# A nanobody against ribose 5-phosphate isomerase B

The target, ribose 5-phosphate isomerase B from Bacillota: MRKIGLGADHGGYELKEKIKKYLNEKGYELKDYGTFSKDSVDYPDFAKLVAEGVVNKEVDCGMIFCGTGIGISIAANKVKGIRCANLSDTYSAAKSVEHNNCNMIALGGRTVGEEIAYTIVDAYLSAKFEGGRHQKRVDKIMKIEEE

The starting nanobody (VHH): QVQLQESGGGLVQAGGSLRLSCAASGRTFSALSLGWYRQAPGKEREFVATINFFGKLNYADSVKGRFTISRDNAKNTVYLQMNSLKPEDTAVYYCAAEVGVLVSSRPLRESDMDYWGQGTQVTVSS

Predicted starting complex, target first:
Amino acid sequence: MRKIGLGADHGGYELKEKIKKYLNEKGYELKDYGTFSKDSVDYPDFAKLVAEGVVNKEVDCGMIFCGTGIGISIAANKVKGIRCANLSDTYSAAKSVEHNNCNMIALGGRTVGEEIAYTIVDAYLSAKFEGGRHQKRVDKIMKIEEE
Amino acid sequence: QVQLQESGGGLVQAGGSLRLSCAASGRTFSALSLGWYRQAPGKEREFVATINFFGKLNYADSVKGRFTISRDNAKNTVYLQMNSLKPEDTAVYYCAAEVGVLVSSRPLRESDMDYWGQGTQVTVSS
């Protein structure tokens, strides 16, 4: 069973807590990198914490939350080694793994309802990277951050 | 990556005191939960004390009232103040760190820690 890192700013806090409960009840091992209240915080700090957890193998993948998911995903993608997908549907969730080998996902607490979010995380966690031509493209993505 | 380096071990007579230090580097120190474990000769490594990044303290029953864990975020250091030492406190003491908060109702195990120091010897003479 994979270990999952969770992180959020105040805008994603409530969705993070619901996803934490949902995945804990399904038996996943979870690490919560914060935030731990609704008090205002800066999303790049939490994106960085979870992203570093993924790169350093403290967790196998990461799920991060802010108001829309957009800012926190941008910040995570600045960490070398991260491929973070901002998701709002299950088709994209599966493809983020199958085609892009994403090691992080981001969801918006103001834009994604909890029931859809459960289906998104299930699709992400169930999907398998397809390799082949997709590996070549992932390698090109990773090359960009080395230039 | 977190690197942990212990110091302050040594020989002390029973009833005496020692203060162990553990310097941490490699990640934001305030995001760490830190702890001390110890291993006596021929025994399994055992929990001594933790301080999480919220400041919550936990102690093994065998050291409550005698040992105090604390942290100094400005110096990236965690301390273990050991008072009223007993010969049974003789062990190698290890600093350990966890990043984030493990979401679990089960007791904390040594396998839950992400990073470990090399250890420092504490010997308490009769």
């Amino acid at each position: 069973m994979r270990k999952i890192g969770l992180g959020a700013d105040h805008g994603g806090y409530e969705l993070k807590e619901k996803i934490k409960k949902y995945l804990n009840e399904k038996g996943y091992e979870l690490k919560d990198y914060g935030t731990f209240s609704k008090d205002s915080v800066d999303y790049p700090d939490f994106a960085k914490l979870v992203a570093e957890g993924v790169v350093n193998k403290e967790v196998d993948c990461g799920m991060i939350f802010c108001g829309t998911g957009i800012g926190i995903s941008i910040a995570a993608n600045k960490v070398k080694g991260i491929r973070c997908a901002n998701l709002s549907d299950t088709y994209s969730a599966a493809k983020s793994v199958e085609h892009n080998n994403c090691n992080m996902i981001a969801l918006g607490g103001r834009t994604v309802g909890e029931e859809i979010a459960y289906t998104i995380v299930d699709a992400y966690l169930s999907a398998k990277f397809e390799g082949g031509r997709h590996q070549k493209r992932v390698d090109k993505i990773m090359k960009i951050e080395e230039e | 990556q977190v690197q942990l380096q212990e110091s302050g071990g040594g020989l002390v007579q029973a009833g005496g005191s020692l203060r162990l230090s553990c310097a941490a580097s490699g990640r934001t120190f305030s995001a760490l939960s830190l702890g001390w474990y110890r291993q006596a000769p021929g025994k399994e490594r055992e929990f001594v004390a933790t301080i999480n990044f919220f400041g919550k303290l936990n102690y093994a029953d065998s050291v409550k009232g005698r040992f105090t864990i604390s942290r100094d975020n400005a110096k990236n250091t965690v301390y273990l103040q050991m008072n009223s030492l007993k010969p049974e406190d003789t062990a190698v003491y290890y600093c350990a760190a966890e990043v984030g908060v493990l979401v679990s109702s089960r007791p904390l195990r040594e396998s839950d820690m992400d990073y470990w120091g090399q250890g420092t010897q504490v010997t308490v003479s009769s």

The site centred on a target strand comprising Leu30, Lys31 and Asp32. Around it lay the loop residues Tyr33, Phe36 and Glu58, and helices bearing Lys20, Asn24, Leu49, Glu52 and Asn56. The starting binder ran its CDR3 loop along the strand, while CDR2 met Phe36 and CDR1 reached Leu49 and Glu52. Numbering is sequential along each chain and follows no antibody scheme.

All structures and binding outcomes here were estimated by computation, and none was measured.

## 1. V101W

With V101W, in CDR3, predicted binding was about unchanged, and the starting sequence remained the working design. Binder Val101 formed a backbone-to-backbone hydrogen bond with target Asp32 and rested against target Phe36. Tryptophan kept both interactions and added packing against Asp32, so the position apparently had room for a large ring but gained little from it.

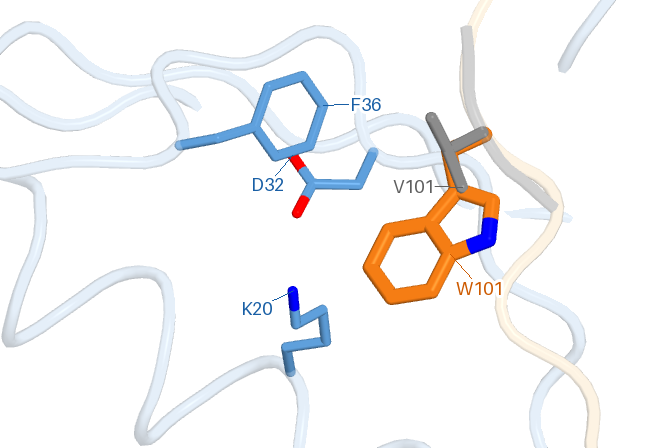
V101W near target Lys20, Asp32 and Phe36, with the old side chain in gray, the new one in orange and target residues in blue. These views use one predicted model apiece and draw its polar contacts as dashes; only those that persist from model to model count as bonds in the text.

## 2. R106Q

The R106Q design was expected to be a weaker binder. Arg106, in CDR3, had formed a salt bridge with target Glu29, a charge pairing that neutral glutamine cannot supply. That loss was a plausible cause, although the variant could not be placed reliably on the target.

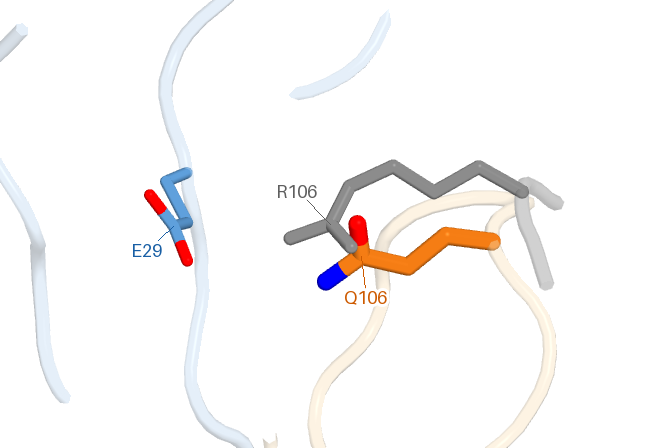
R106Q beside target Glu29.

## 3. G100W

G100W made the modelled interface deteriorate sharply. Binder Gly100 only grazed target Lys31, Asp32 and Tyr33, but lay between two CDR3 residues that hydrogen-bonded to the strand. No dependable arrangement emerged for tryptophan, perhaps because the loop passed too close to the target to admit its ring.

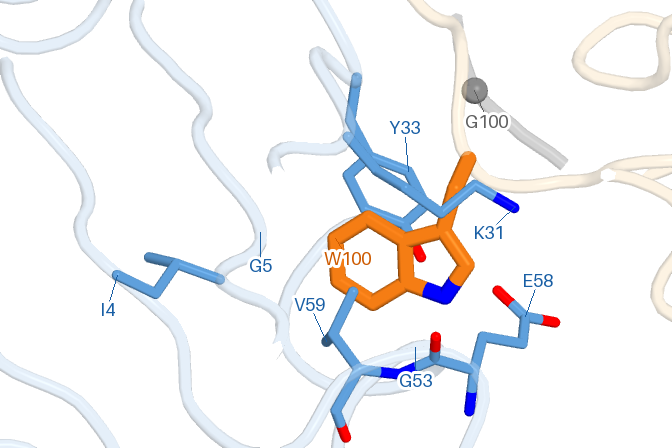
G100W laid onto the earlier design's pose, among target residues including Lys31, Tyr33 and Glu58.

## 4. L102V

The CDR3 swap L102V gave a weaker predicted binder. Leucine had leaned against target Glu29. Valine is shorter and branches nearer the backbone, so it may have failed to reach that surface, but its own contacts remained uncertain.

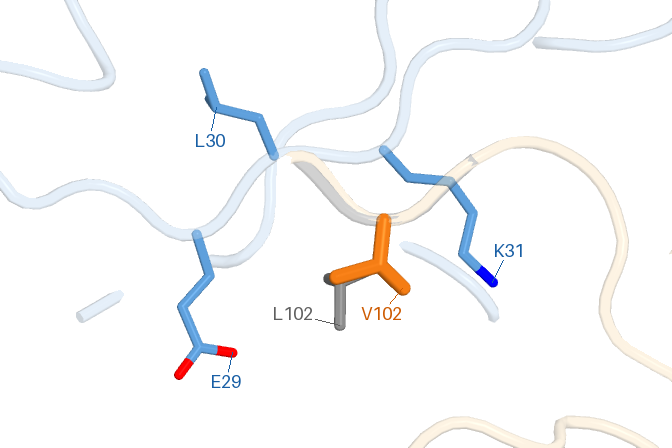
L102V with target Glu29, Leu30 and Lys31.

## 5. G100I

With G100I, the design was expected to be a far weaker binder. The light contact of binder Gly100 with the target strand gave way to no well-defined binding geometry. Since aliphatic and aromatic replacements both fared badly, the position probably depended on glycine's small size or backbone freedom.

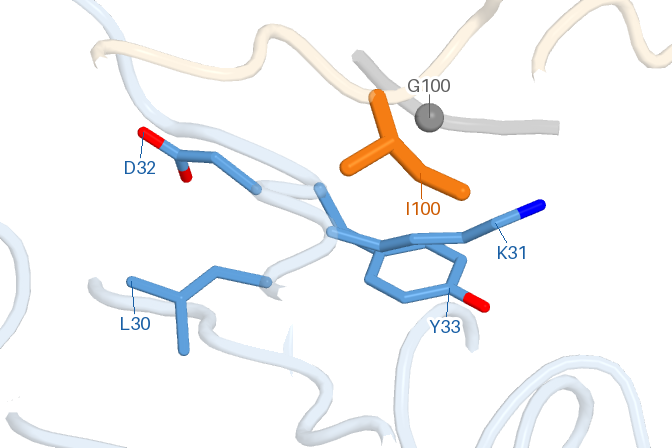
G100I alongside target Leu30, Lys31, Asp32 and Tyr33.

## 6. V99L

After V99L, the modelled interface deteriorated greatly. Val99, in CDR3, made a backbone hydrogen bond to target Lys31 and nestled against target Tyr33 and Glu58. The leucine design could not be positioned with confidence. Both residues are hydrophobic, which suggested that length and branching mattered here.

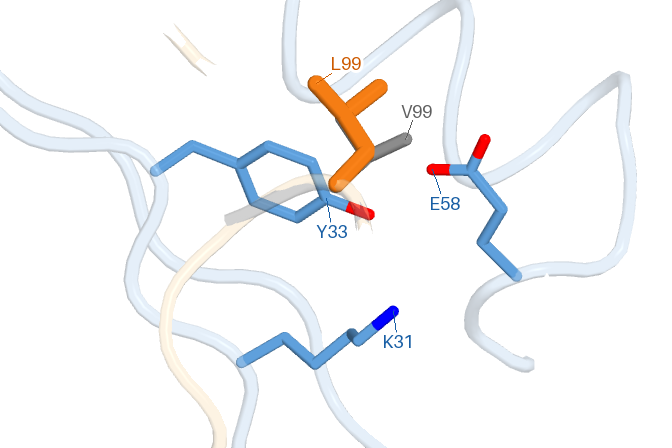
V99L near target Lys31, Tyr33 and Glu58.

## 7. R27Q

R27Q, in CDR1, left predicted binding about level and was not kept. Binder Arg27 formed salt bridges with target Glu52 and Glu58, lay against Glu52, and hydrogen-bonded to the backbone of target Leu49. Glutamine merely brushed Leu49 and Glu52. Binder Tyr115, however, gained a hydrogen bond to target Asn56, which may have offset the loss.

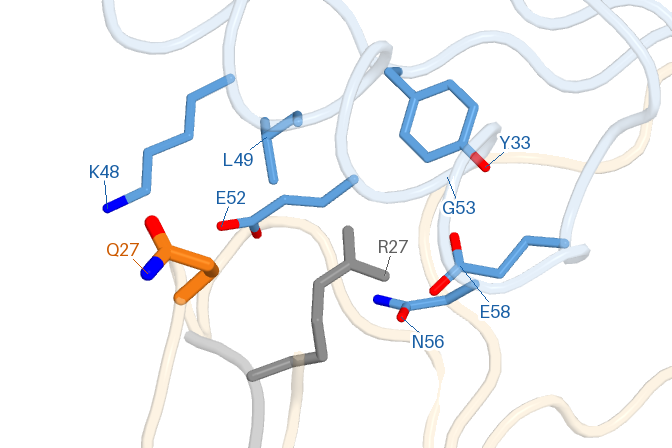
R27Q among target residues including Leu49, Glu52, Asn56 and Glu58.

## 8. D114S

D114S was expected to weaken binding. Asp114, in CDR3, formed a salt bridge with target Lys31 while lying against the like-charged target Glu58. Serine would remove both attraction and repulsion. Its placement was unresolved, but the outcome suggested that the attraction was worth more.

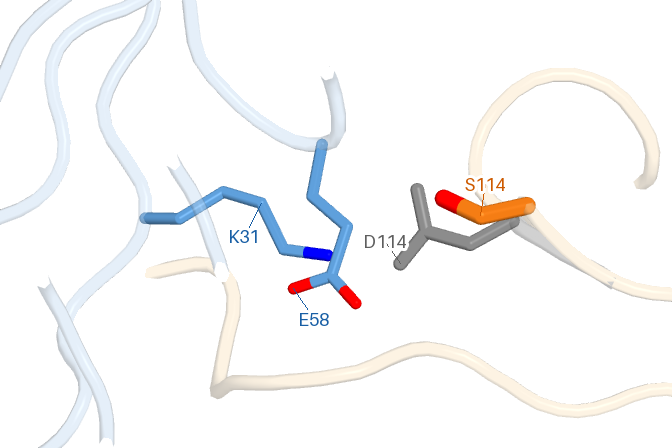
D114S laid onto the earlier design's pose, with target Lys31 and Glu58.

## 9. V101P

The V101P design had a much poorer modelled interface, and no trustworthy bound arrangement was found. Proline lacks an amide hydrogen and constrains the chain, so it probably disrupted the backbone pairing of binder Val101 with target Asp32. The tolerated tryptophan had preserved that bond.

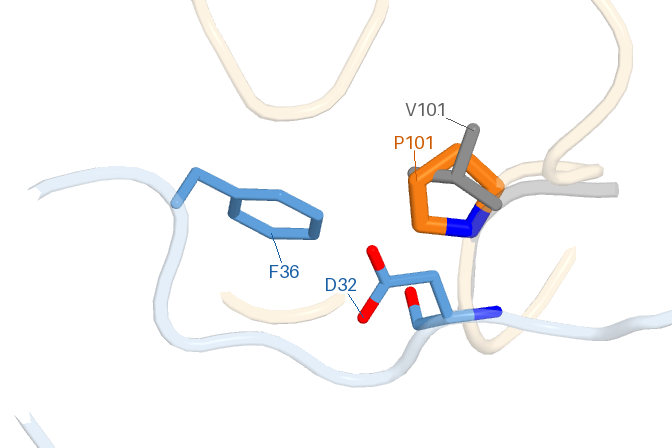
V101P beside target Asp32 and Phe36.

## 10. E98L

With E98L, the modelled interface improved greatly, and this became the working design. Glu98, in CDR3, had rested against target Lys31 without a salt bridge, whereas leucine hardly met it. The contacts therefore did not explain the gain. Removing a negative charge near an acid-rich site, or steadying the loop, might have contributed.

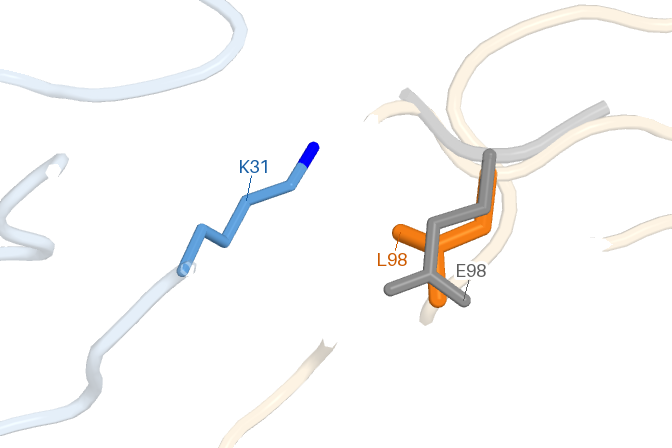
E98L next to target Lys31.

## 11. F54Y

Adding F54Y to the E98L design produced a weaker predicted binder. Phe54, in CDR2, had sat against target Phe36, but tyrosine made only glancing contact. Its polar hydroxyl may have suited this nonpolar meeting of rings poorly.

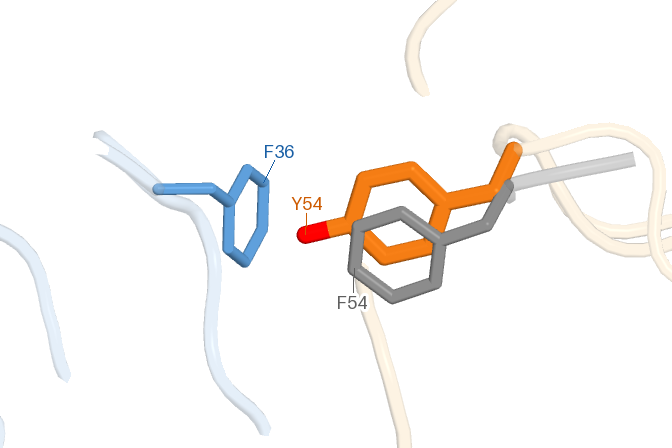
F54Y with target Phe36.

## 12. V103D

V103D was expected to make a far weaker binder. Val103, in CDR3, fitted against target Lys20 and Leu30 and shared a backbone-to-backbone hydrogen bond with Leu30. The aspartate design yielded no reliable geometry. Despite the nearby lysine, a carboxylate was probably costly to shield from water on this surface.

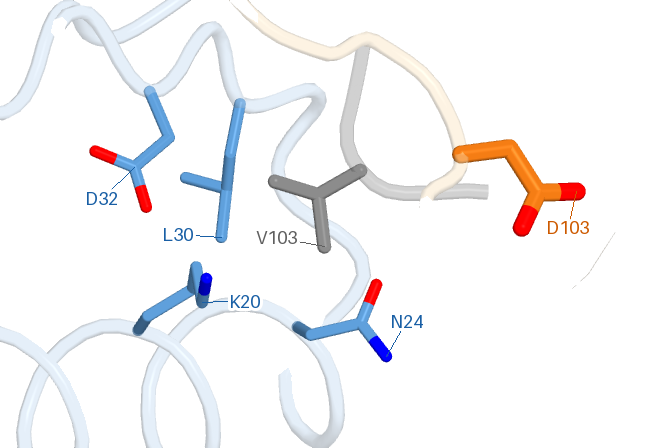
V103D near target Lys20, Asn24, Leu30 and Asp32.

## 13. V103M

V103M caused the modelled interface to deteriorate. Methionine still met target Lys20 and Leu30 and also reached Asn24, while binder Leu102 gained contact with target Lys31. Yet the backbone hydrogen bond to Leu30 disappeared, suggesting that the longer side chain fitted only by disturbing the loop.

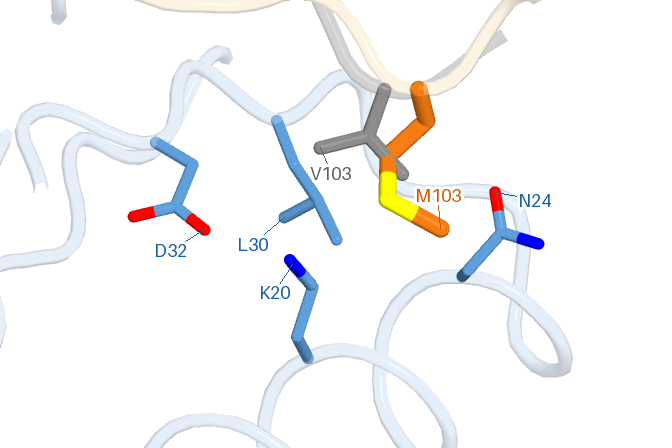
V103M with target Lys20, Asn24, Leu30 and Asp32.

## 14. V103W

With V103W, predicted binding fell steeply. Tryptophan contacted target Lys20, Asn24 and Leu30 and retained the backbone bond, so the contacts alone did not account for the fall. Taken together, the swaps at binder position 103 pointed to a preference for a compact, nonpolar side chain.

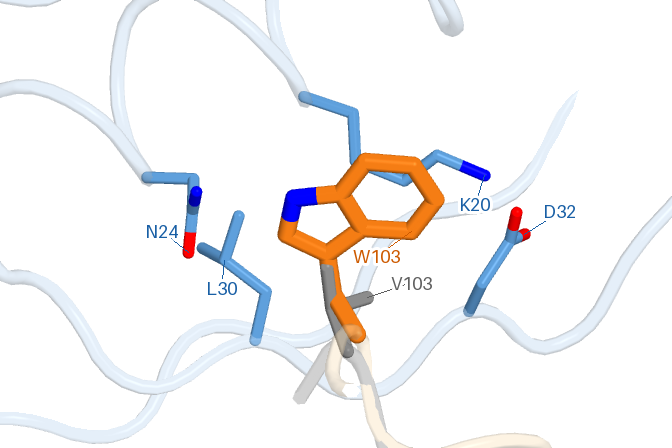
V103W beside target Lys20, Asn24, Leu30 and Asp32.

## 15. S104V

The S104V design was expected to be a stronger binder, and the swap joined E98L in the working design. Neither serine nor valine at this CDR3 position made persistent contact with the target, so the benefit was presumably indirect. Valine favors an extended backbone and might have helped hold its neighbor Val103 along the target strand.

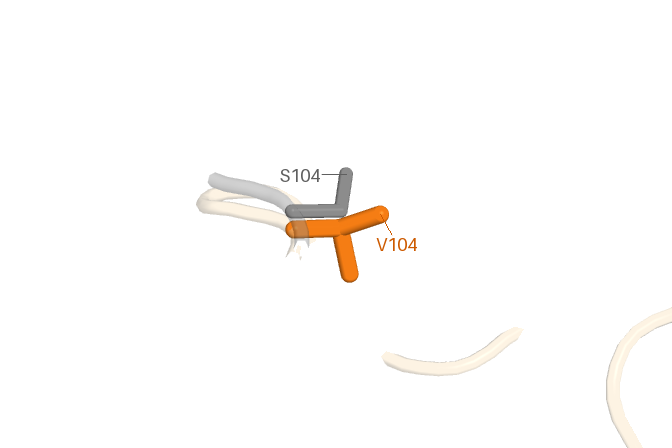
S104V, with no target residue close enough to be drawn.

## 16. R27S

On adding R27S, the modelled interface deteriorated, and the swap was dropped. Serine made no lasting target contact, giving up binder Arg27's salt bridges to target Glu52 and Glu58 and its hydrogen bond to Leu49. Glutamine, tolerated in the starting design, had kept a light touch there and came with a new bond elsewhere. The shorter serine apparently offered no such compensation.

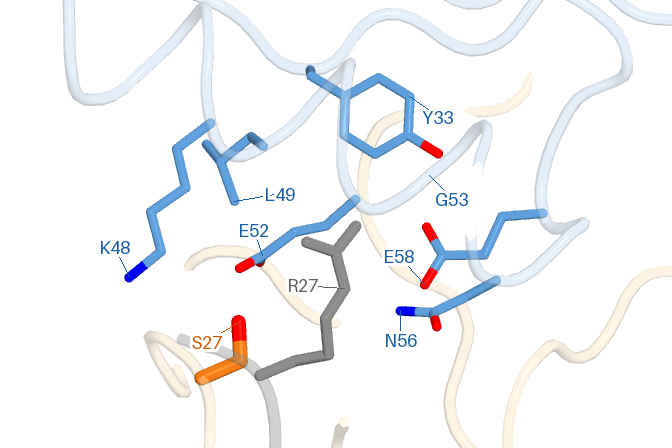
R27S among target residues including Leu49, Glu52, Asn56 and Glu58.

## The final design

The best design combined E98L+S104V: QVQLQESGGGLVQAGGSLRLSCAASGRTFSALSLGWYRQAPGKEREFVATINFFGKLNYADSVKGRFTISRDNAKNTVYLQMNSLKPEDTAVYYCAALVGVLVVSRPLRESDMDYWGQGTQVTVSS

It was expected to be a far stronger binder than the starting nanobody, and its interface was predicted with confidence.

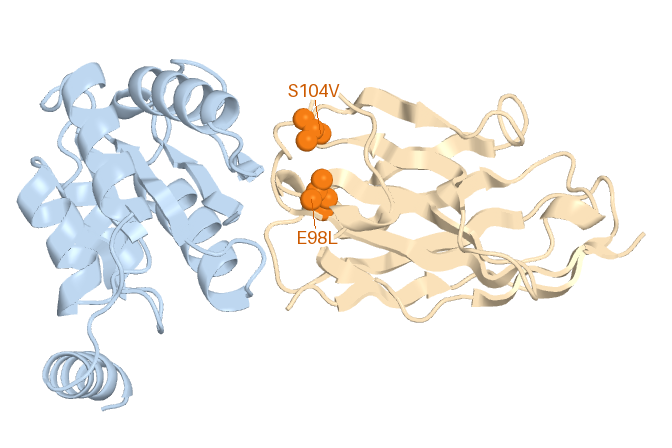
The whole final complex, with the target in pale blue, the binder in pale orange and the E98L+S104V side chains as orange spheres.

## What this target wants from a binder

The predictions favored a CDR3 lying closely along the target strand, with binder Val99, Val101 and Val103 making backbone hydrogen bonds to target Lys31, Asp32 and Leu30, respectively. They preferred compact valines at 99 and 103, glycine at 100 and leucine over valine at 102, while 101 accepted valine or tryptophan. The gains came from hydrophobic residues at 98 and 104, which had little or no direct target contact.

Around this core, the models favored binder Phe54 against target Phe36, which binder Phe53 also met, and an acidic residue at 114 opposite target Lys31. Binder Tyr115 bonded to target Glu58, and Arg27 paired with target Glu52 and Glu58, although glutamine could stand in. Arginine was also preferred at 106, though neither it nor Leu102 was among the final design's contacts.

The changes predicted to cost most were bulk at binder position 100, leucine at 99, proline at 101, and aspartate or tryptophan at 103. Methionine at 103, tyrosine at 54 and serine at 27 or 114 were also disfavored. Fit along the strand appeared to matter more than added contact.